# Side-chain replacements in a minibinder against a DUF4242 domain-containing protein

A tyrosine, able both to pack with its ring and to form hydrogen bonds, marks the binding site on this DUF4242 domain-containing protein from Alphaproteobacteria. It lies among strands bearing nonpolar side chains, while loops and helices supply acidic residues. The binder is a helical miniprotein of 78 residues. All structures and binding effects described here are predicted by computation rather than measured.

Target sequence: MAIKNWMAIHTFVSDEARREYCTPPKEVATEKEWAAYGDSLPRAKCRQEWLGTDEFFFCHWQAESEEDIHAELADIGLDKLINTVCYEMHRFTSFYRNSDDKRVYPPLDVDDNAELAERVHQG

Starting binder sequence: MTNRQKRVLKDNEFFILIFLNRNKKIVKNSGEFDKAAAEFFDFLREHARENLPSEADVDEVVDAAQRVFDHMVAKMYQ

Predicted structure:
Amino acid sequence: MAIKNWMAIHTFVSDEARREYCTPPKEVATEKEWAAYGDSLPRAKCRQEWLGTDEFFFCHWQAESEEDIHAELADIGLDKLINTVCYEMHRFTSFYRNSDDKRVYPPLDVDDNAELAERVHQG
Amino acid sequence: MTNRQKRVLKDNEFFILIFLNRNKKIVKNSGEFDKAAAEFFDFLREHARENLPSEADVDEVVDAAQRVFDHMVAKMYQ
């Protein structure tokens, strides 16, 4: 199966979990060391993390499936600290990617998209 | 599941994250949380009905959403 791009939404399961995740270790990793670690993961690769001061944060993962991301989080022990939902993303562009590739516009499934557009999300 | 059902489930999963984040302080107060959760699942079911062609499809998606919800809540009780 092909590698896909995912936006994971992580929410902390408790204040204690948030404090555990956000407490700096004695030796803080550099960004380069973090990136090498994320690339080293066997089931799913973590490419970006966006951590603020709220009870949630976002990560960009590359994996064949959402199940691979959940399995990786379990293997590294993070699944005990966070609840996670993943959404496949078809376009990612960034100031830091310097390519001539044109922006991706994912195809619309007319029947599904038309039906969805008529039934506005209530969330 | 159909593709349409999978999309509705992903909506439900997003709503579950928001609901649990907003209600995390009462998650261990079973009476207040149970009432809020029941009203929340009424919302999820209505959303599914608006987007799926049959009650069987709705039931399948909401059952899957219930399993996601229960898994996340169990982690929050720790």

In the starting model, binder helix 1 runs across the strands, with Lys10 and Phe14 meeting that tyrosine, target Tyr87. From binder helix 3, Met72, Lys75 and Met76 engage the region around target Val13 and Asn83. Each trial modifies the running best and is compared with it.

## Trial 1: p.Phe14Leu + p.Gln66Arg

The pair p.Phe14Leu + p.Gln66Arg ranks higher than the start and becomes the running best. Binder Leu14 keeps the backbone hydrogen bond to target Tyr87 but gives up the phenylalanine's packing against target Ile9. The pose shifts, and binder Arg4 gains a salt bridge to target Asp111. Position 66, in helix 3, has no stable contact either way. The smaller leucine may let the helix settle differently, although neither replacement is tested alone.

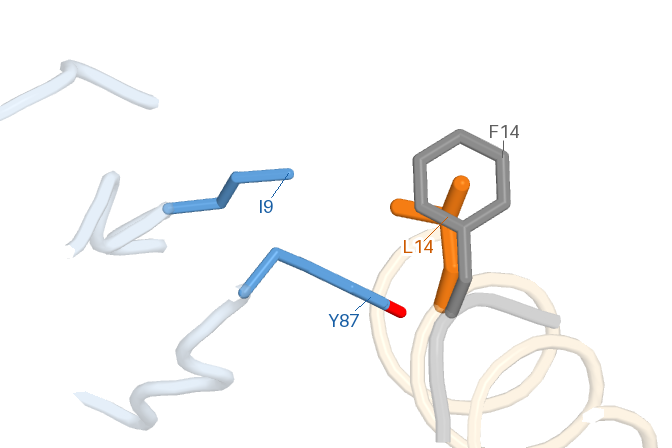
The p.Phe14Leu site, with the old side chain gray, the new one orange, and target Ile9 and Tyr87 blue. Throughout, dashed lines are the polar contacts of just the one model drawn; some don't hold up in repeat predictions, and the text doesn't count them.

## Trial 2: p.Leu14Ile + p.Asn21Tyr

The calculation disfavors p.Leu14Ile + p.Asn21Tyr. Binder Ile14 packs against target Tyr87 but loses the backbone hydrogen bond. Binder Tyr21 rests on target Glu55 and Phe56, where asparagine only grazes the surface. The added packing may not repay the lost bond, and β-branched isoleucine generally suits helices less than leucine.

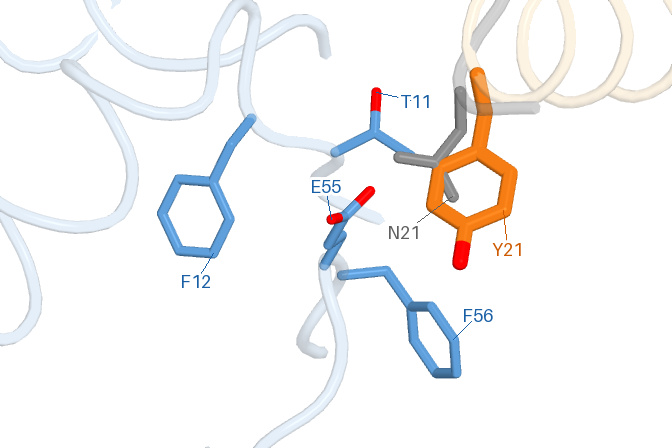
The p.Asn21Tyr site with target Thr11, Phe12, Glu55 and Phe56.

## Trial 3: p.Glu13Trp + p.Lys75Arg

With p.Glu13Trp + p.Lys75Arg, the design ranks far lower and cannot be placed reliably. In the running best, binder Glu13 lies against target Val85, while binder Lys75 hydrogen-bonds to target Asn83 and the backbones of Asp79 and Ile82. Tryptophan may crowd the strand, or arginine's broad tip may fit those acceptors poorly.

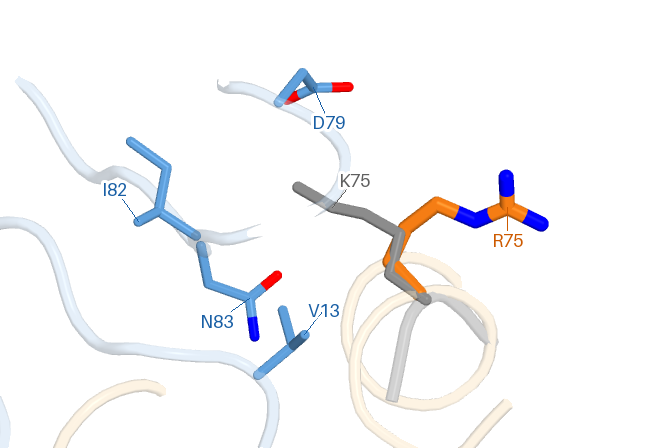
The p.Lys75Arg replacement laid onto the earlier pose, with target Asp79, Ile82 and Asn83.

## Trial 4: p.Arg7Gln + p.Leu14Trp

The p.Arg7Gln + p.Leu14Trp variant underperforms severely in silico, leaving its placement uncertain. Neutral glutamine cannot reproduce the salt bridges from binder Arg7 to target Asp109 and Asp112, and tryptophan may be too bulky beside target Tyr87.

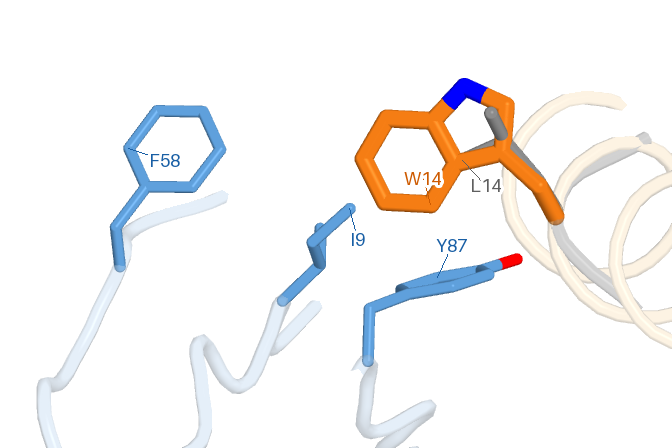
The p.Leu14Trp replacement laid onto the earlier pose, with target Ile9, Phe58 and Tyr87.

## Trial 5: p.Asp11Glu + p.Val62Leu

The modelled interface improves with p.Asp11Glu + p.Val62Leu, and both are carried forward. Neither position touches the target steadily before or after, so contacts do not explain the gain. Both new residues have greater helical propensity, which could stabilize binder helices 1 and 3.

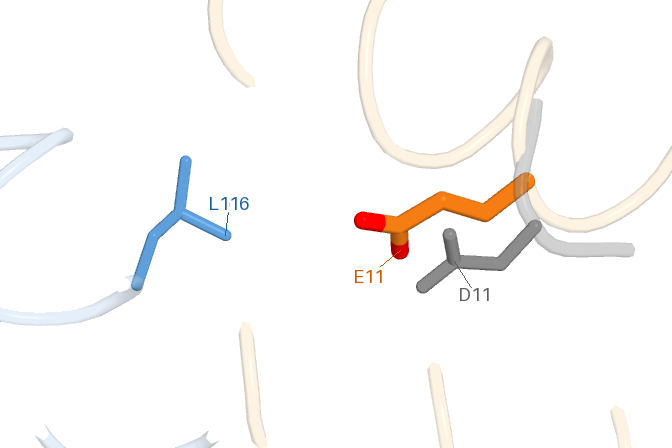
The p.Asp11Glu site with target Leu116.

## Trial 6: p.Leu17Met + p.Asn51Tyr

The combination p.Leu17Met + p.Asn51Tyr ranks lower. Binder Leu17 sits against target Ile9, Thr11, Asn83 and Val85; methionine exchanges Asn83 for His10. Farther along helix 1, binder Asn21 leaves target Thr11, and binder Lys24 loses its hydrogen bond to the target Phe12 backbone. Position 51, in helix 2, remains without stable contact. Leucine's compact branching plausibly seats the helix better.

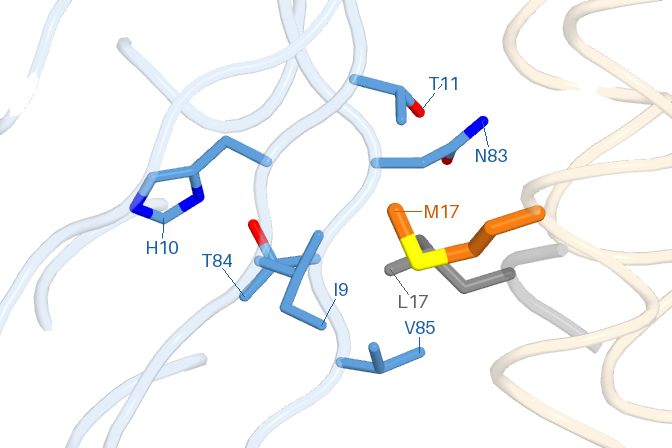
The p.Leu17Met site with target Ile9, His10, Thr11, Asn83 and Val85.

## Trial 7: p.Phe15Tyr + p.Asn51His

The calculation favors p.Phe15Tyr + p.Asn51His, giving a new running best. Neither the old nor the new side chains engage the target consistently, but binder Lys75 gains a salt bridge to target Asp79. The benefit is presumably indirect.

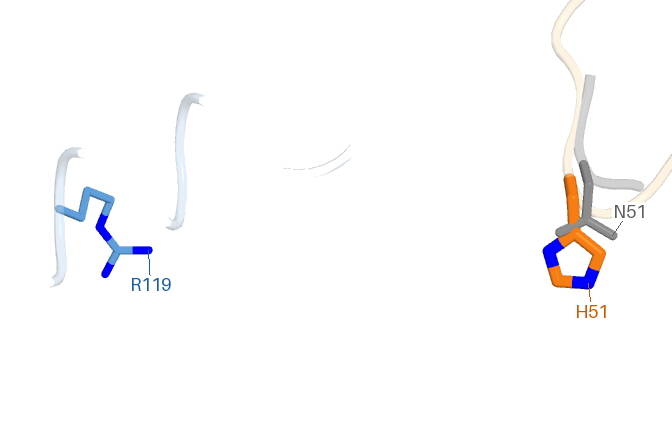
The p.Asn51His site with target Arg119.

## Trial 8: p.Glu13Gly + p.Met72Ala

The pair p.Glu13Gly + p.Met72Ala is strongly disfavored, and no dependable pose emerges. Removing binder Glu13 should relieve repulsion from target Glu66, but it sacrifices the side chain lying on target Val85, and glycine may loosen the helix. Alanine probably cannot reach target Asn83 as binder Met72 does.

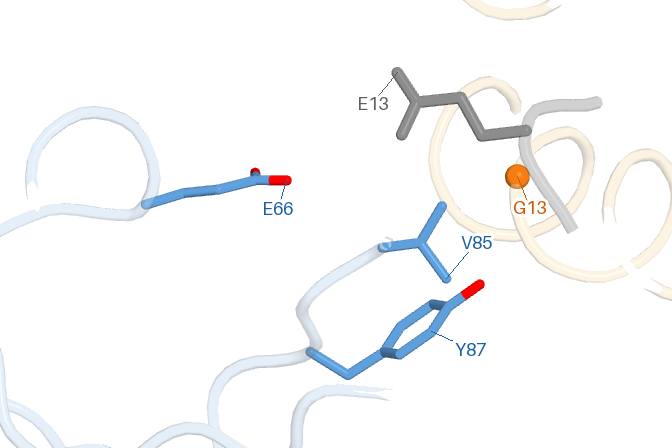
The p.Glu13Gly site with target Glu66, Val85 and Tyr87.

## Trial 9: p.Lys24Tyr + p.Lys75His

Introducing p.Lys24Tyr + p.Lys75His makes the design rank far lower, with no trustworthy docking arrangement. Binder Lys24 and Lys75 ordinarily form salt bridges with target Glu55 and Asp79, respectively. Largely neutral rings would forfeit both, and histidine may also fall short of the hydrogen-bond partners of Lys75.

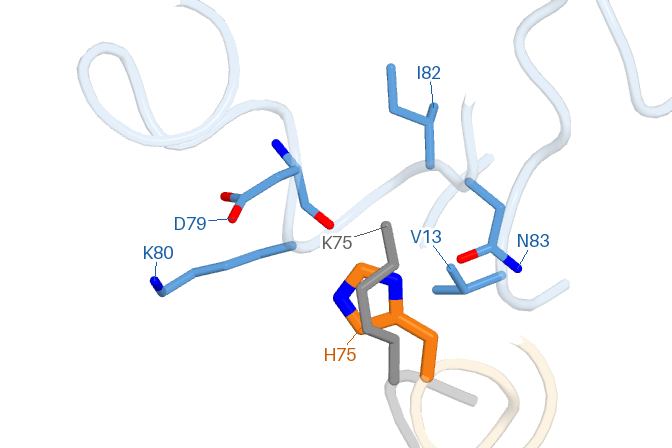
The p.Lys75His site with target Asp79, Ile82 and Asn83.

## Trial 10: p.Lys24Arg + p.Met72Asp

The modelled interface deteriorates sharply with p.Lys24Arg + p.Met72Asp. Binder Arg24 still touches target Glu55, but its salt bridge moves to target Asp15. Binder Asp72 keeps the contact with target Asn83 while bringing negative charge toward an acidic partner. Binder Glu13 and Leu17 both leave target Val85, and binder Leu14 loses its bond to target Tyr87, suggesting that helix 1 is displaced.

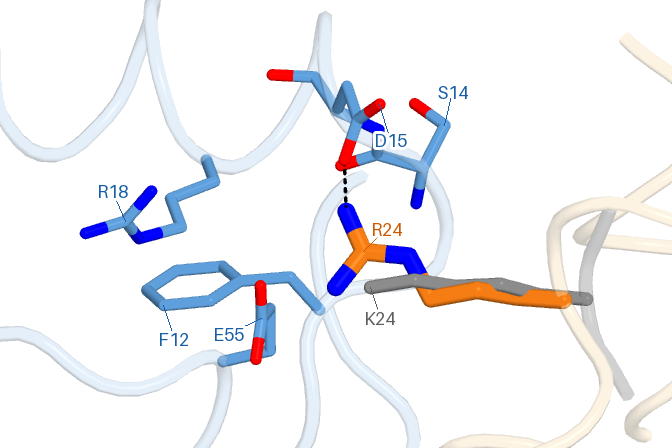
The p.Lys24Arg site with target Asp15 and Glu55.

## Trial 11: p.Lys24Arg + p.Lys75Gln

The p.Lys24Arg + p.Lys75Gln variant greatly underperforms in silico. Binder Arg24 now bridges both target Asp15 and Glu55, although binder Lys25 loses its own bridge to Asp15. Binder Gln75 retains only the hydrogen bond to the target Asp79 backbone. Loss of the lysine's network is a plausible cause, but Arg24, shared with the preceding trial, may contribute.

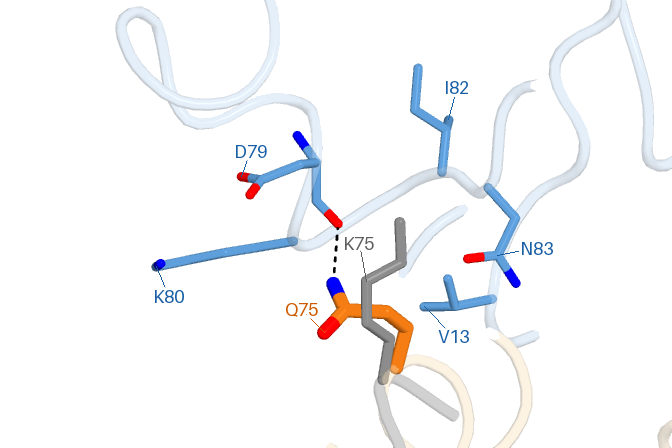
The p.Lys75Gln site with target Asp79, Ile82 and Asn83.

## Trial 12: p.Asn3Gln + p.Leu17Ser

The calculation heavily disfavors p.Asn3Gln + p.Leu17Ser and finds no convincing pose. Lengthening binder Asn3, which touches target Asp111, is chemically conservative. The likelier problem is small, polar serine, which cannot cover target Ile9 and Val85 as binder Leu17 does.

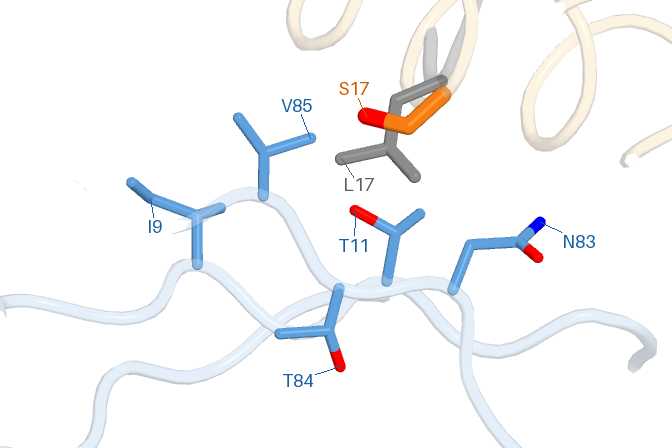
The p.Leu17Ser site with target Ile9, Thr11, Asn83 and Val85.

## Trial 13: p.Asn3Arg + p.Tyr77Arg

With p.Asn3Arg + p.Tyr77Arg, the design outperforms the running best in silico and replaces it. Binder position 3 trades packing against target Asp111 for a salt bridge to Asp109, while binder Arg4 loses its bridge to target Asp112. Position 77 makes no lasting contact in either form. A long cation appears to suit this acidic loop, though its contribution is not isolated.

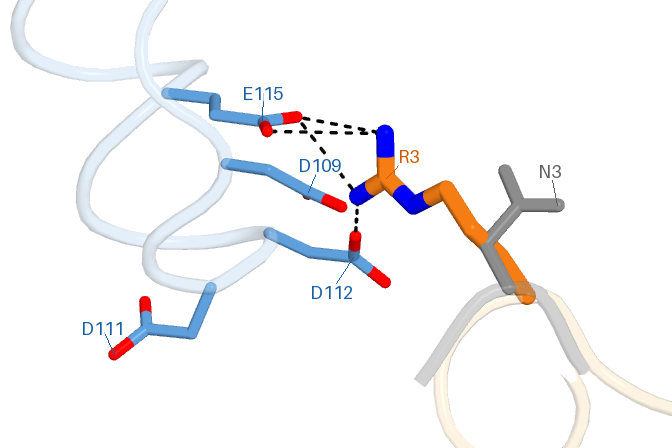
The p.Asn3Arg site with target Asp109, Asp111 and Asp112.

## Trial 14: p.Arg4Met + p.Met76Val

The pair p.Arg4Met + p.Met76Val ranks much lower. Binder Met4 packs against target Asp111, which arginine only brushes, and binder Val76 preserves the contact with target Val13. Binder Asn21 loses target Thr11. These modest changes hardly explain so large a drop; reduced positive charge or valine's shorter reach may matter.

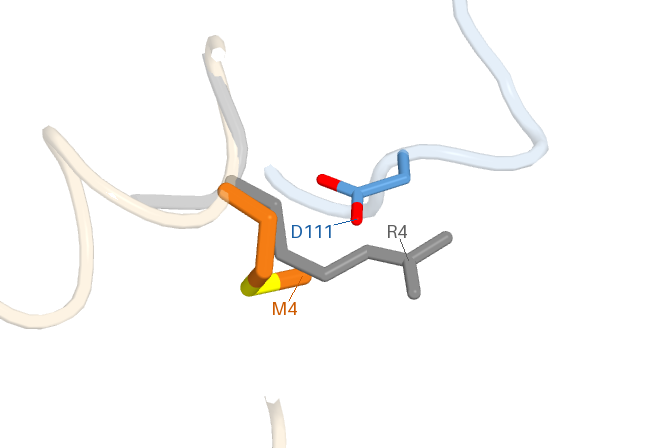
The p.Arg4Met site with target Asp111.

## Trial 15: p.Arg3Tyr + p.Leu14Met

The modelled interface deteriorates with p.Arg3Tyr + p.Leu14Met. Binder Tyr3 gives up the salt bridge to target Asp109 and lies against Val110, Asn113 and Ala114. Binder Met14 keeps its backbone bond and adds packing with target Ile9 and Tyr87. The extra contact may not offset the lost charge pair.

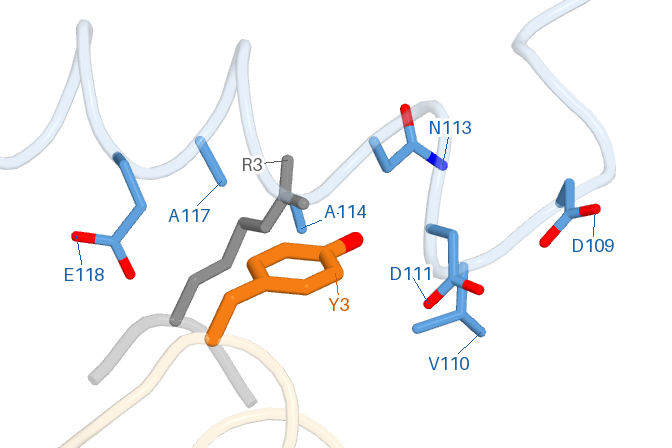
The p.Arg3Tyr site with target Asp109, Val110, Asn113 and Ala114.

## Trial 16: p.Arg7Ile + p.Glu13Asp

The combination p.Arg7Ile + p.Glu13Asp is strongly disfavored by the calculation. Binder Arg7 packs and pairs with target Asp109, whereas isoleucine finds no stable partner. Binder Asp13, like glutamate, touches target Val85 near the like-charged Glu66. The lost salt bridge is therefore the more probable cause.

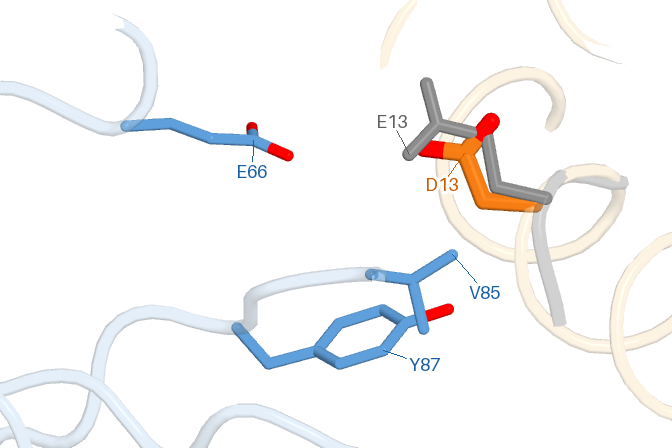
The p.Glu13Asp site with target Glu66, Val85 and Tyr87.

## The resulting design and the target's preferences

The overall best comes from trial 13 and carries p.Asn3Arg + p.Asp11Glu + p.Phe14Leu + p.Phe15Tyr + p.Asn51His + p.Val62Leu + p.Gln66Arg + p.Tyr77Arg. It ranks far higher than the start, with a confidently predicted interface.

Final binder sequence: MTRRQKRVLKENELYILIFLNRNKKIVKNSGEFDKAAAEFFDFLREHAREHLPSEADVDEVLDAARRVFDHMVAKMRQ

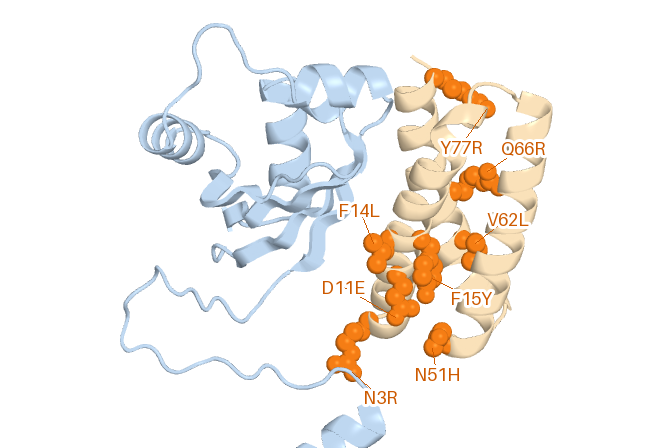
The whole final complex, with the target pale blue, the binder pale orange, and side chains that differ from the start as orange spheres.

Because every trial pairs two replacements, preferences at single positions remain inferences. Along binder helix 1, the predictions favor cations facing acids: Arg3 and Arg7 at target Asp109, Lys10 at target Glu66, and Lys24 at target Glu55. Between them, they favor binder Leu14 bonded through its backbone to target Tyr87, Leu17 covering target Ile9 and Val85, and Glu13 and Asn21 resting on the strands. On helix 3, they favor Lys75 at target Asp79, Ile82 and Asn83, flanked by binder Met72 and Met76.

The same predictions argue against neutralizing these cations or binder Arg4, substituting Lys75 even with arginine, placing tryptophan at 13 or 14, or making 17 or 72 small or polar.